Our target is TsaE, a tRNA threonylcarbamoyladenosine biosynthesis protein from Mycoplasmatota.

Here is its sequence: MNLKHIAKNYHFCQQIISKTCFDLEIIFNLIISKKIQFIYLVGPYGSGKTDFTKKFARKIGIKDKIISPSFNFMFAYENLVHIDLDNFSSKLDEFQDYFDQNFVVIEWANKLEEFSQNSILINFEIITPNSRKIKFCWN

And here is the 71-residue minibinder we start from: NEEVIEVIELALEEFERALKKLKEETPPDTVFDTSVKASFDDEGIYTVTFRAVDDDGDFVEVTSEYNYNSN

This is the structural model for those sequences.
Amino acid sequence: MNLKHIAKNYHFCQQIISKTCFDLEIIFNLIISKKIQFIYLVGPYGSGKTDFTKKFARKIGIKDKIISPSFNFMFAYENLVHIDLDNFSSKLDEFQDYFDQNFVVIEWANKLEEFSQNSILINFEIITPNSRKIKFCWN
Amino acid sequence: NEEVIEVIELALEEFERALKKLKEETPPDTVFDTSVKASFDDEGIYTVTFRAVDDDGDFVEVTSEYNYNSN
């Protein structure tokens, strides 16, 4: 499913294009204050998806080393479930018990067929060597 | 409309933050050309964009959207 189609499921989007590094704190504060459970990350290799996850995990108090699940599909931490769909099916129904009250970060979320209403979609792009774009959509 | 007001405020707040960071990285006498654009399309999407660009071509652009017809 393409990102334009997925983004239509959200009431709000904000996009920032700048040559400077993004301060992700506004996005973290949005997630925490609105109690958004599902964090959908989309973007090419090296675009910042895993870096986002590392910084978010630190923000919510996780001290464990965060690595991409990759071929393990999922890693669970205190208050965070980290999923990578790069090499796997898009069906998450059978794993709902792992989600409970945890934040759920899903890399390669463009492979999902259904999206939670309690979610944020974050797209990372490299526009030029000197400019970056981040777009995030929520309800 | 409260949702449109929220979109404008989010865009402006982030634009001011991002512009401040860009100004910290440029000479203090740098002139920025700023603009705002708003639109409402036939798919029900309201958009506001704030942009600042200097004479060297460095820029920041923040766009916020509200979709009246989202599911």

Every structure and every effect on binding that follows is a prediction model's best guess, and none has been measured.

The first mutant carries Ser70→Ala, and its predicted binding rises sharply. In the binder's C-terminal loop, serine rests against the target's His11 and hydrogen-bonds to it. Alanine gives up that bond but touches both His11 and the neighbouring Tyr10, which suggests that these rings suit a small nonpolar group. This mutant becomes the parent, the design we build on and compare against.

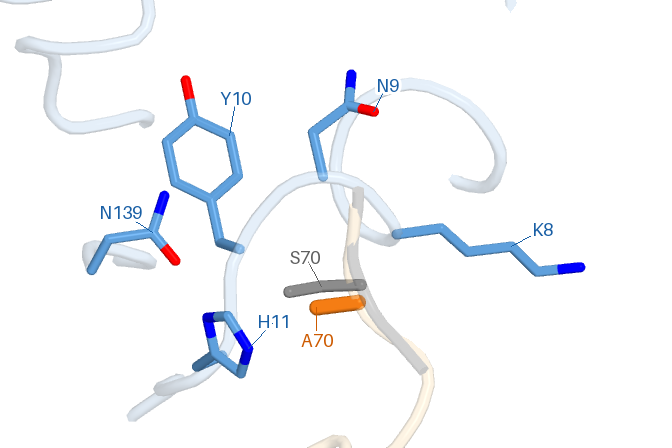
Ser70→Ala is shown with the old side chain in gray, the new one in orange, and target residues, including Tyr10 and His11, in blue. Throughout, dashed lines are the polar contacts of just the one model drawn; the text counts only contacts that most of the models share.

In our computational screen, Glu9→Gln is predicted to leave binding about unchanged. Neither side chain at this position in helix 1 makes lasting contact with the target. Elsewhere, the salt bridge from the binder's Arg17 to the target's Asp23 disappears at little apparent cost. We keep Glu9.

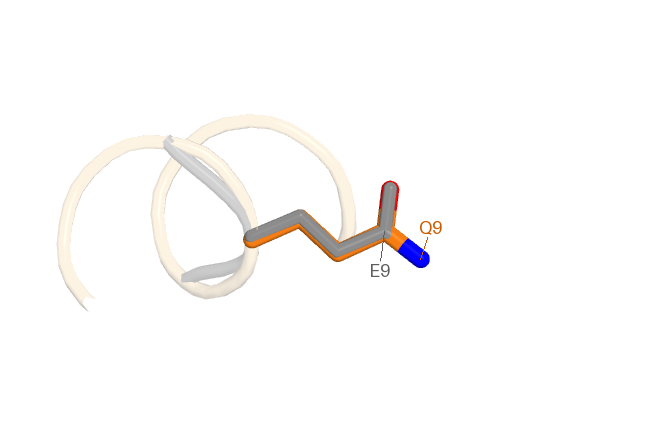
Glu9→Gln has no target residue close enough to be drawn.

Given Val7→Phe, the model expects greatly diminished binding. Valine, in helix 1, sits against the target's Phe12, and phenylalanine also reaches Cys13 and Trp138. But the binder's Leu10 and Ser64 lose their hydrogen bonds to the target's Gln14. The ring may be too bulky to fit without shifting its surroundings, and we leave it behind.

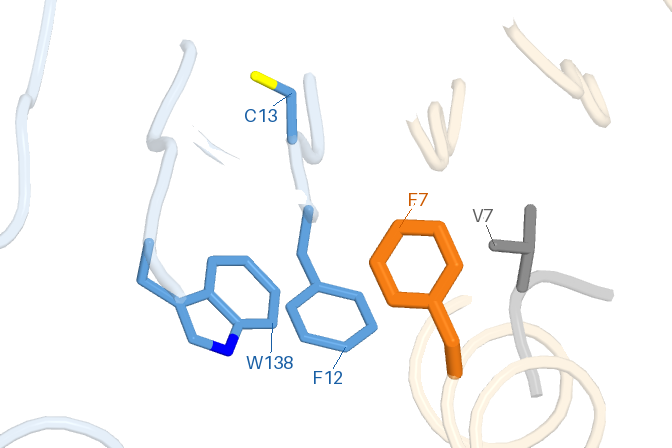
Val7→Phe appears with the target's Phe12, Cys13 and Trp138.

Relative to the parent, Leu22→Thr probably binds about the same. Leucine, far along helix 1, only grazes the target's Thr20, and threonine is just as loosely placed beside Ser18 and Thr20. There seems to be little here to gain or lose, so the parent stays.

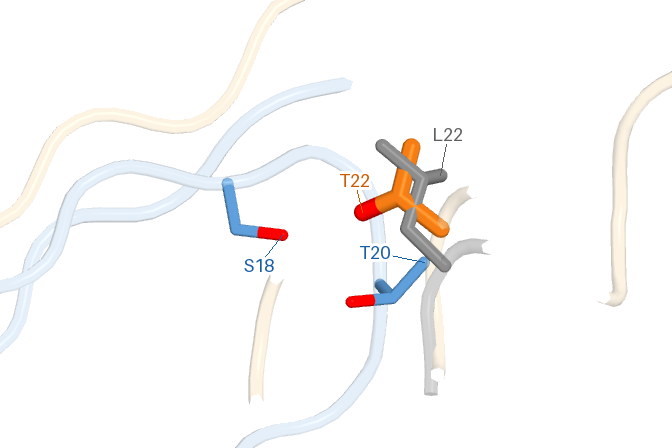
Leu22→Thr is drawn beside the target's Ser18 and Thr20.

Under Glu61→His, modelled binding is essentially preserved. This residue in strand 3 pairs with the target's Ile17 through a backbone hydrogen bond, which either amino acid can supply. The binder's Phe59 picks up contacts with the target's Ser18, Lys19 and Ser131, but they bring no clear advantage, and we retain glutamate.

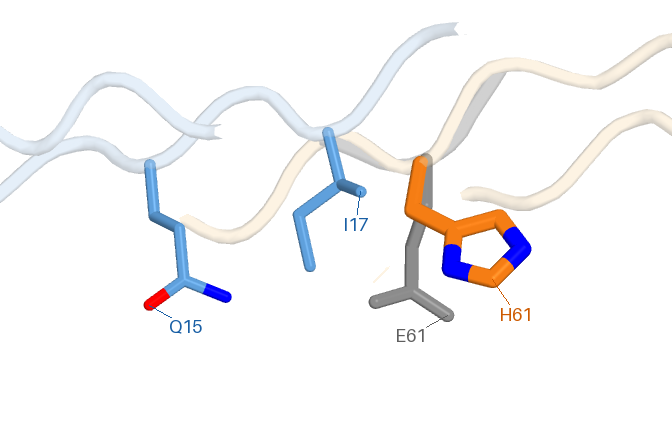
Glu61→His is shown with the target's Gln15 and Ile17.

The binder with Val62→Met is predicted to underperform the parent. Both side chains reach from strand 3 to the target's Gln14 and Ile16. Around the methionine, however, helix 1 rearranges its contacts with the target's Phe12 and Gln14. Compact, beta-branched valine is well suited to a strand and may simply fit this space better, so it stays.

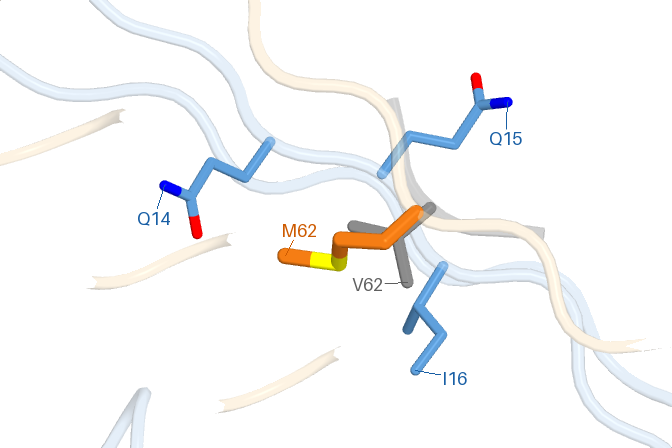
Val62→Met appears alongside the target's Gln14, Gln15 and Ile16.

Given Asn67→Val, computed binding drops steeply. This position in strand 3 keeps its backbone hydrogen bond to the target's His11, and valine even adds packing against that residue. The contacts don't explain the loss. Asparagine's polarity or backbone preferences might matter this close to the loop, and we keep it.

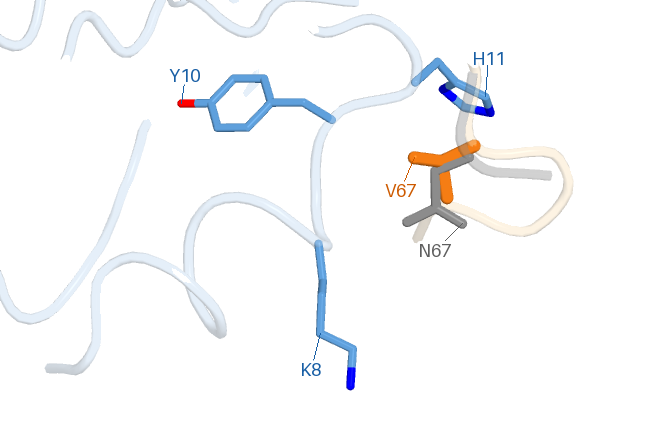
Asn67→Val is drawn with the target's Lys8, Tyr10 and His11.

For Asn71→Gln, our screen predicts little change in binding. The terminal asparagine hydrogen-bonds to the target's Asn9 and pairs its backbone with that of Lys8. The longer glutamine only brushes those residues and the target's Gln117. Bonds at a presumably mobile chain end may be worth little, and the parent is unchanged.

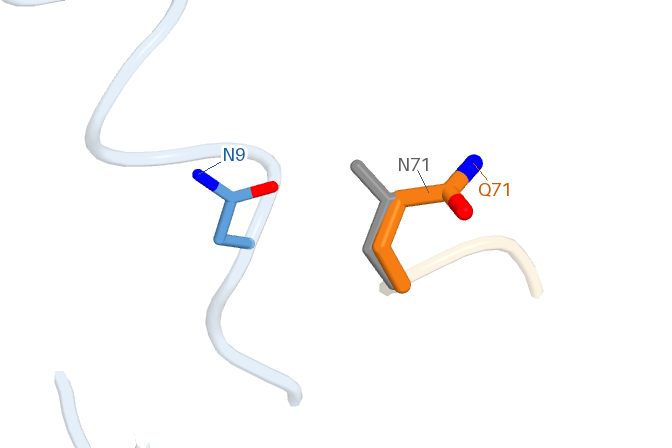
Asn71→Gln is shown near the target's Asn9.

Given Lys21→Arg and Glu65→His together, the model expects diminished binding. In helix 1, lysine only skims the target, whereas arginine hydrogen-bonds to the backbone of its Cys21 and leans on Asp23. In strand 3, histidine keeps the backbone bond and packing with the target's Cys13 but loses glutamate's salt bridge to Lys135. That lost charge pair could contribute, though we can't separate the two substitutions. Neither goes forward.

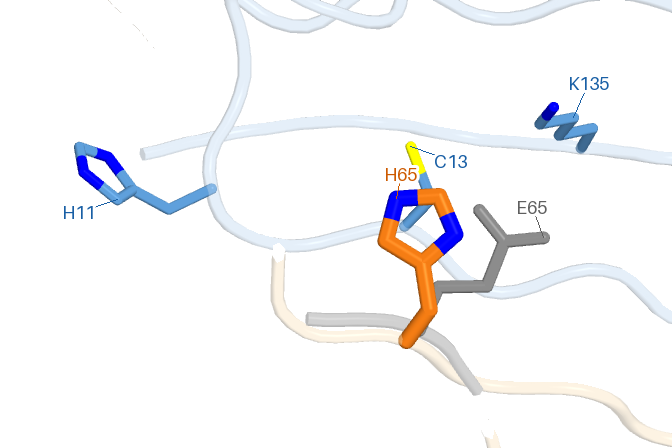
Glu65→His, one of the pair, appears with the target's His11, Cys13 and Lys135.

Compared with the parent, Ala11→Ile probably binds far worse. Either residue at this helix 1 position makes only glancing contact with the target's Gln14, and the binder's Arg17 stops resting against the target's Asp23. That hardly accounts for so large an effect. Perhaps the bulkier, branched side chain disturbs how the helix sits. Alanine stays.

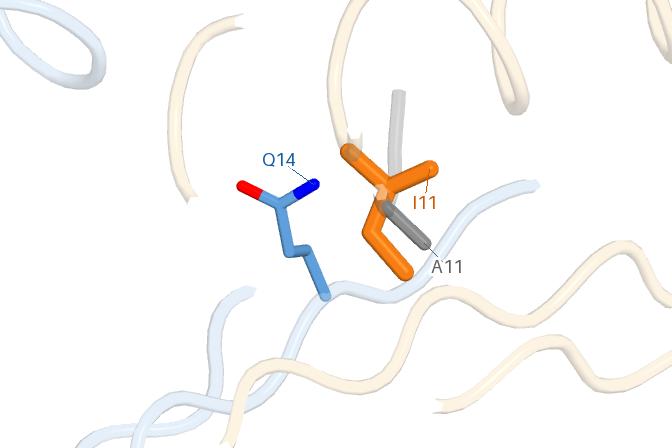
Ala11→Ile is drawn next to the target's Gln14.

Under Val62→Leu, predicted binding is impaired. Like valine, leucine meets the target's Gln14 and Ile16. As with methionine, the binder's Glu6 leaves the target's Phe12, while its Leu10 and Glu14 lose contacts with the target's Gln14. Two longer hydrophobic residues now point toward a preference for valine's shape, and we keep it.

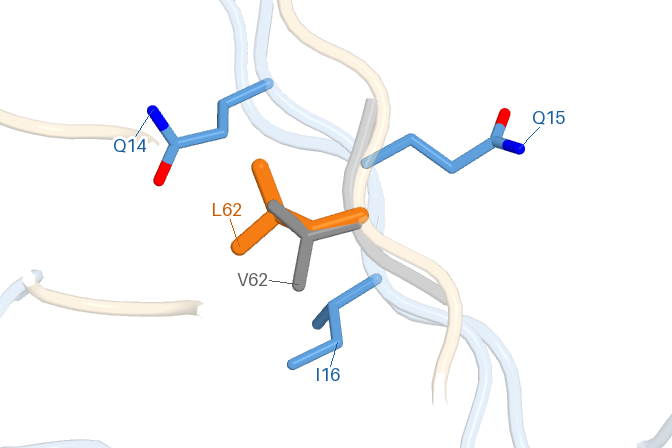
Val62→Leu is shown with the target's Gln14, Gln15 and Ile16.

The binder with Ser64→Ala is expected to outbind the parent. Serine in strand 3 hydrogen-bonds to the target's Gln14, while alanine merely grazes Cys13. Meanwhile helix 1 resettles: its Glu3 meets the target's Phe12, its Val7 reaches the target's Trp138, and its Glu6 forms a salt bridge with the target's Lys34. The contacts lost with Val62→Leu vanish here too, so they appear dispensable. Removing the hydroxyl may allow a better overall fit. Ala64 joins Ala70 in the new parent.

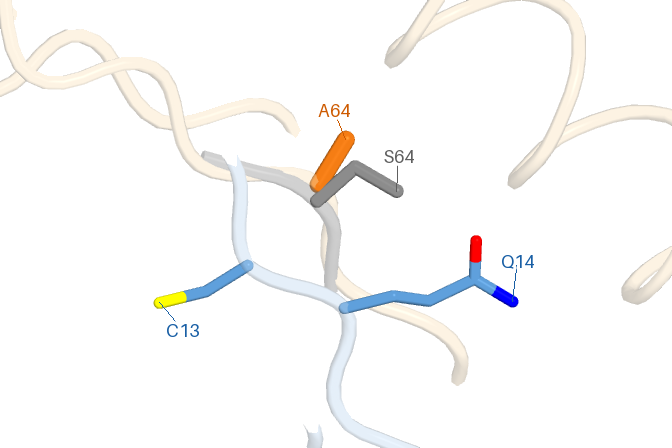
Ser64→Ala appears beside the target's Cys13 and Gln14.

With Phe59→Trp, modelled binding drops. Phenylalanine in strand 3 lies against the target's Ile17 and Lys19, but tryptophan holds only Ile17, and the binder's Glu61 loses its packing there. The larger ring seems a poorer match for this patch, so we stay with phenylalanine.

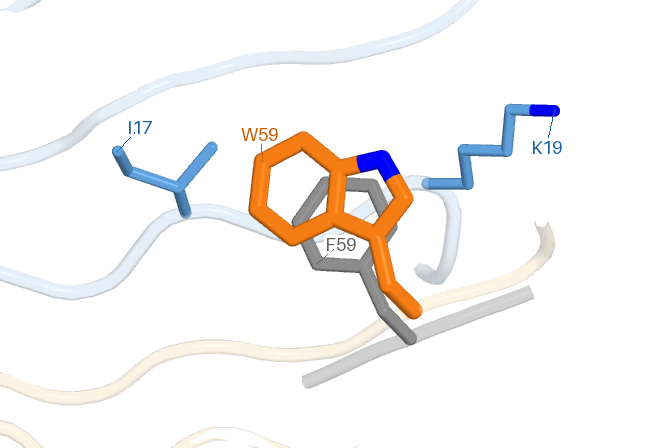
Phe59→Trp is drawn with the target's Ile17 and Lys19.

In the screen, Glu14→Leu is predicted to leave binding much as it is. Glutamate in helix 1 touches the target's Ile16 and Ile26, and leucine touches Gln14, Ile26 and Phe136. A nonpolar side chain should suit these mostly hydrophobic neighbours, but the binder's Ala11 loses a backbone hydrogen bond to the target's Gln14, among other shifts. Gains and losses may cancel, and the parent stands.

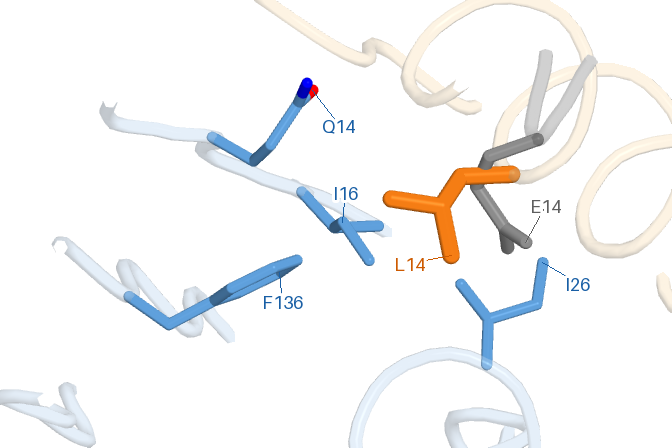
Glu14→Leu is shown among the target's Gln14, Ile16, Ile26 and Phe136.

Given Val7→Ser together with Glu14→Leu, the model expects improved binding. Serine keeps valine's contact with the target's Phe12, lets go of Trp138, and hydrogen-bonds to Gln14 through both backbone and side chain. Leucine keeps the target's Ile16 and Ile26 and adds Phe136, while the binder's Arg17 gains a salt bridge to the target's Asp23. Since Glu14→Leu alone is about neutral, serine appears to make the difference, perhaps by giving the target's Gln14 a polar partner. We can't tell whether it would do so without the leucine. Both enter the parent.

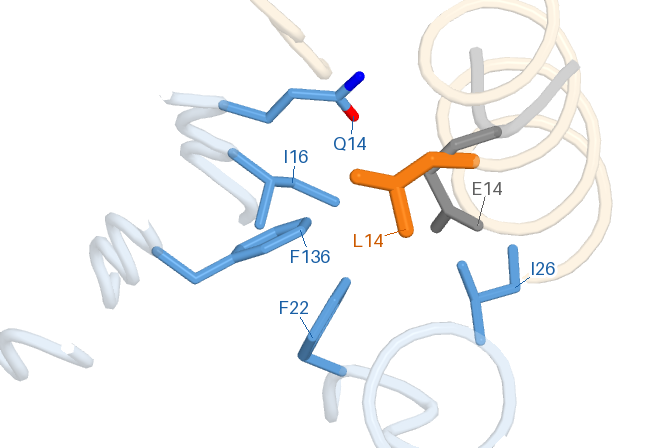
Glu14→Leu, one of the pair, appears with the target's Gln14, Ile16, Phe22, Ile26 and Phe136.

Relative to this parent, Val4→Met probably binds about equally well. Near the start of helix 1, both side chains scarcely reach the target's Phe12, so the extra length apparently finds nothing more to hold. We keep valine.

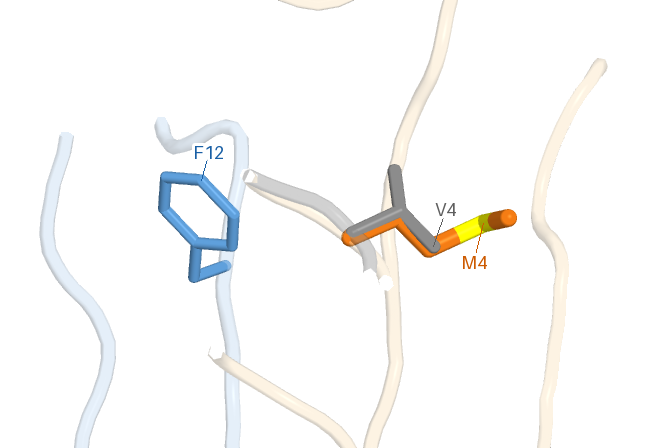
Val4→Met is drawn near the target's Phe12.

Under Leu10→Trp, computed binding is impaired. Leucine extends from helix 1 to nestle among the target's Gln14, Ile26, Leu30 and Trp138, and tryptophan retains only Leu30. The broad, rigid ring presumably can't settle into the same space, so leucine remains.

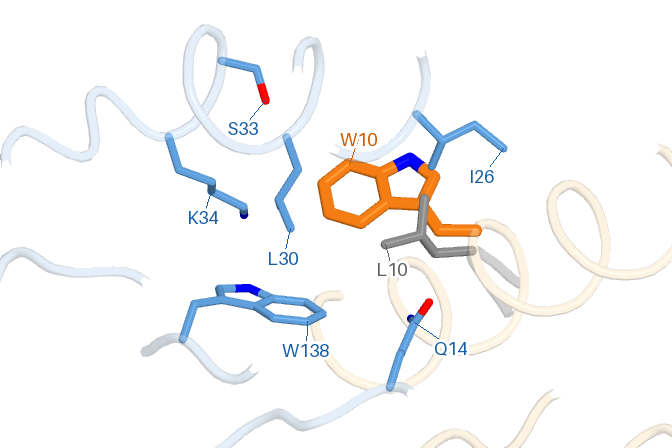
Leu10→Trp is shown with target residues including Gln14, Ile26, Leu30 and Trp138.

The binder with Glu61→Lys is predicted to roughly match the parent. Its backbone hydrogen bond to the target's Ile17 survives the charge reversal, again suggesting that the main chain does the work here. The binder's Glu65 loses its salt bridge to the target's Lys135 with no clear penalty, which cautions us against blaming that bridge for the result of Lys21→Arg with Glu65→His. We retain Glu61.

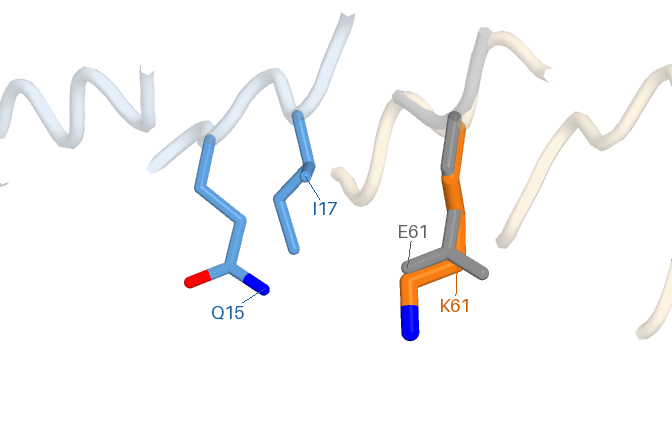
Glu61→Lys appears beside the target's Gln15 and Ile17.

The best design in the series therefore carries Val7→Ser, Glu14→Leu, Ser64→Ala and Ser70→Ala. It is predicted to bind far better than the start, and its interface is modelled with confidence.

Here is its sequence: NEEVIESIELALELFERALKKLKEETPPDTVFDTSVKASFDDEGIYTVTFRAVDDDGDFVEVTAEYNYNAN

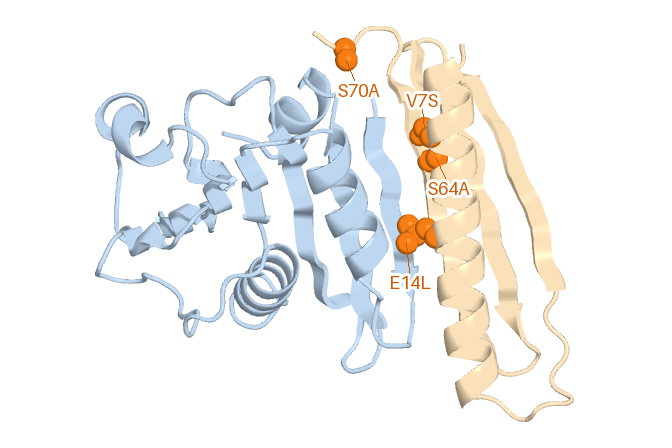
The whole final complex shows the target in pale blue and the binder in pale orange, with side chains that differ from the start as orange spheres.

So what does this target want? The predictions favor a binder strand that pairs with the target's backbone, joining binder positions 61, 63, 65 and 67 to the target's Ile17, Gln15, Cys13 and His11. Along that strand they prefer phenylalanine at 59, compact valine at 62, alanine at 64 and asparagine at 67. Just beyond it, they strongly favor alanine at 70, against the target's Tyr10 and His11.

On the binder's helix, they favor a small hydrogen-bonding residue at 7, facing the target's Gln14, combined with leucine at 14 against the target's Ile16, Ile26 and Phe136. The binder's Leu10 covers the adjoining hydrophobic patch, and position 11 does better small. The binder's Arg17 and Asp58 add modelled salt bridges to the target's Asp23 and Lys19.

The substitutions tried at binder positions 4, 9, 22, 61 and 71 make little predicted difference. What the predictions discourage is valine at 67 and extra bulk at 7, 10, 11, 59 and 62, where fit seems to count for more than added hydrophobic surface.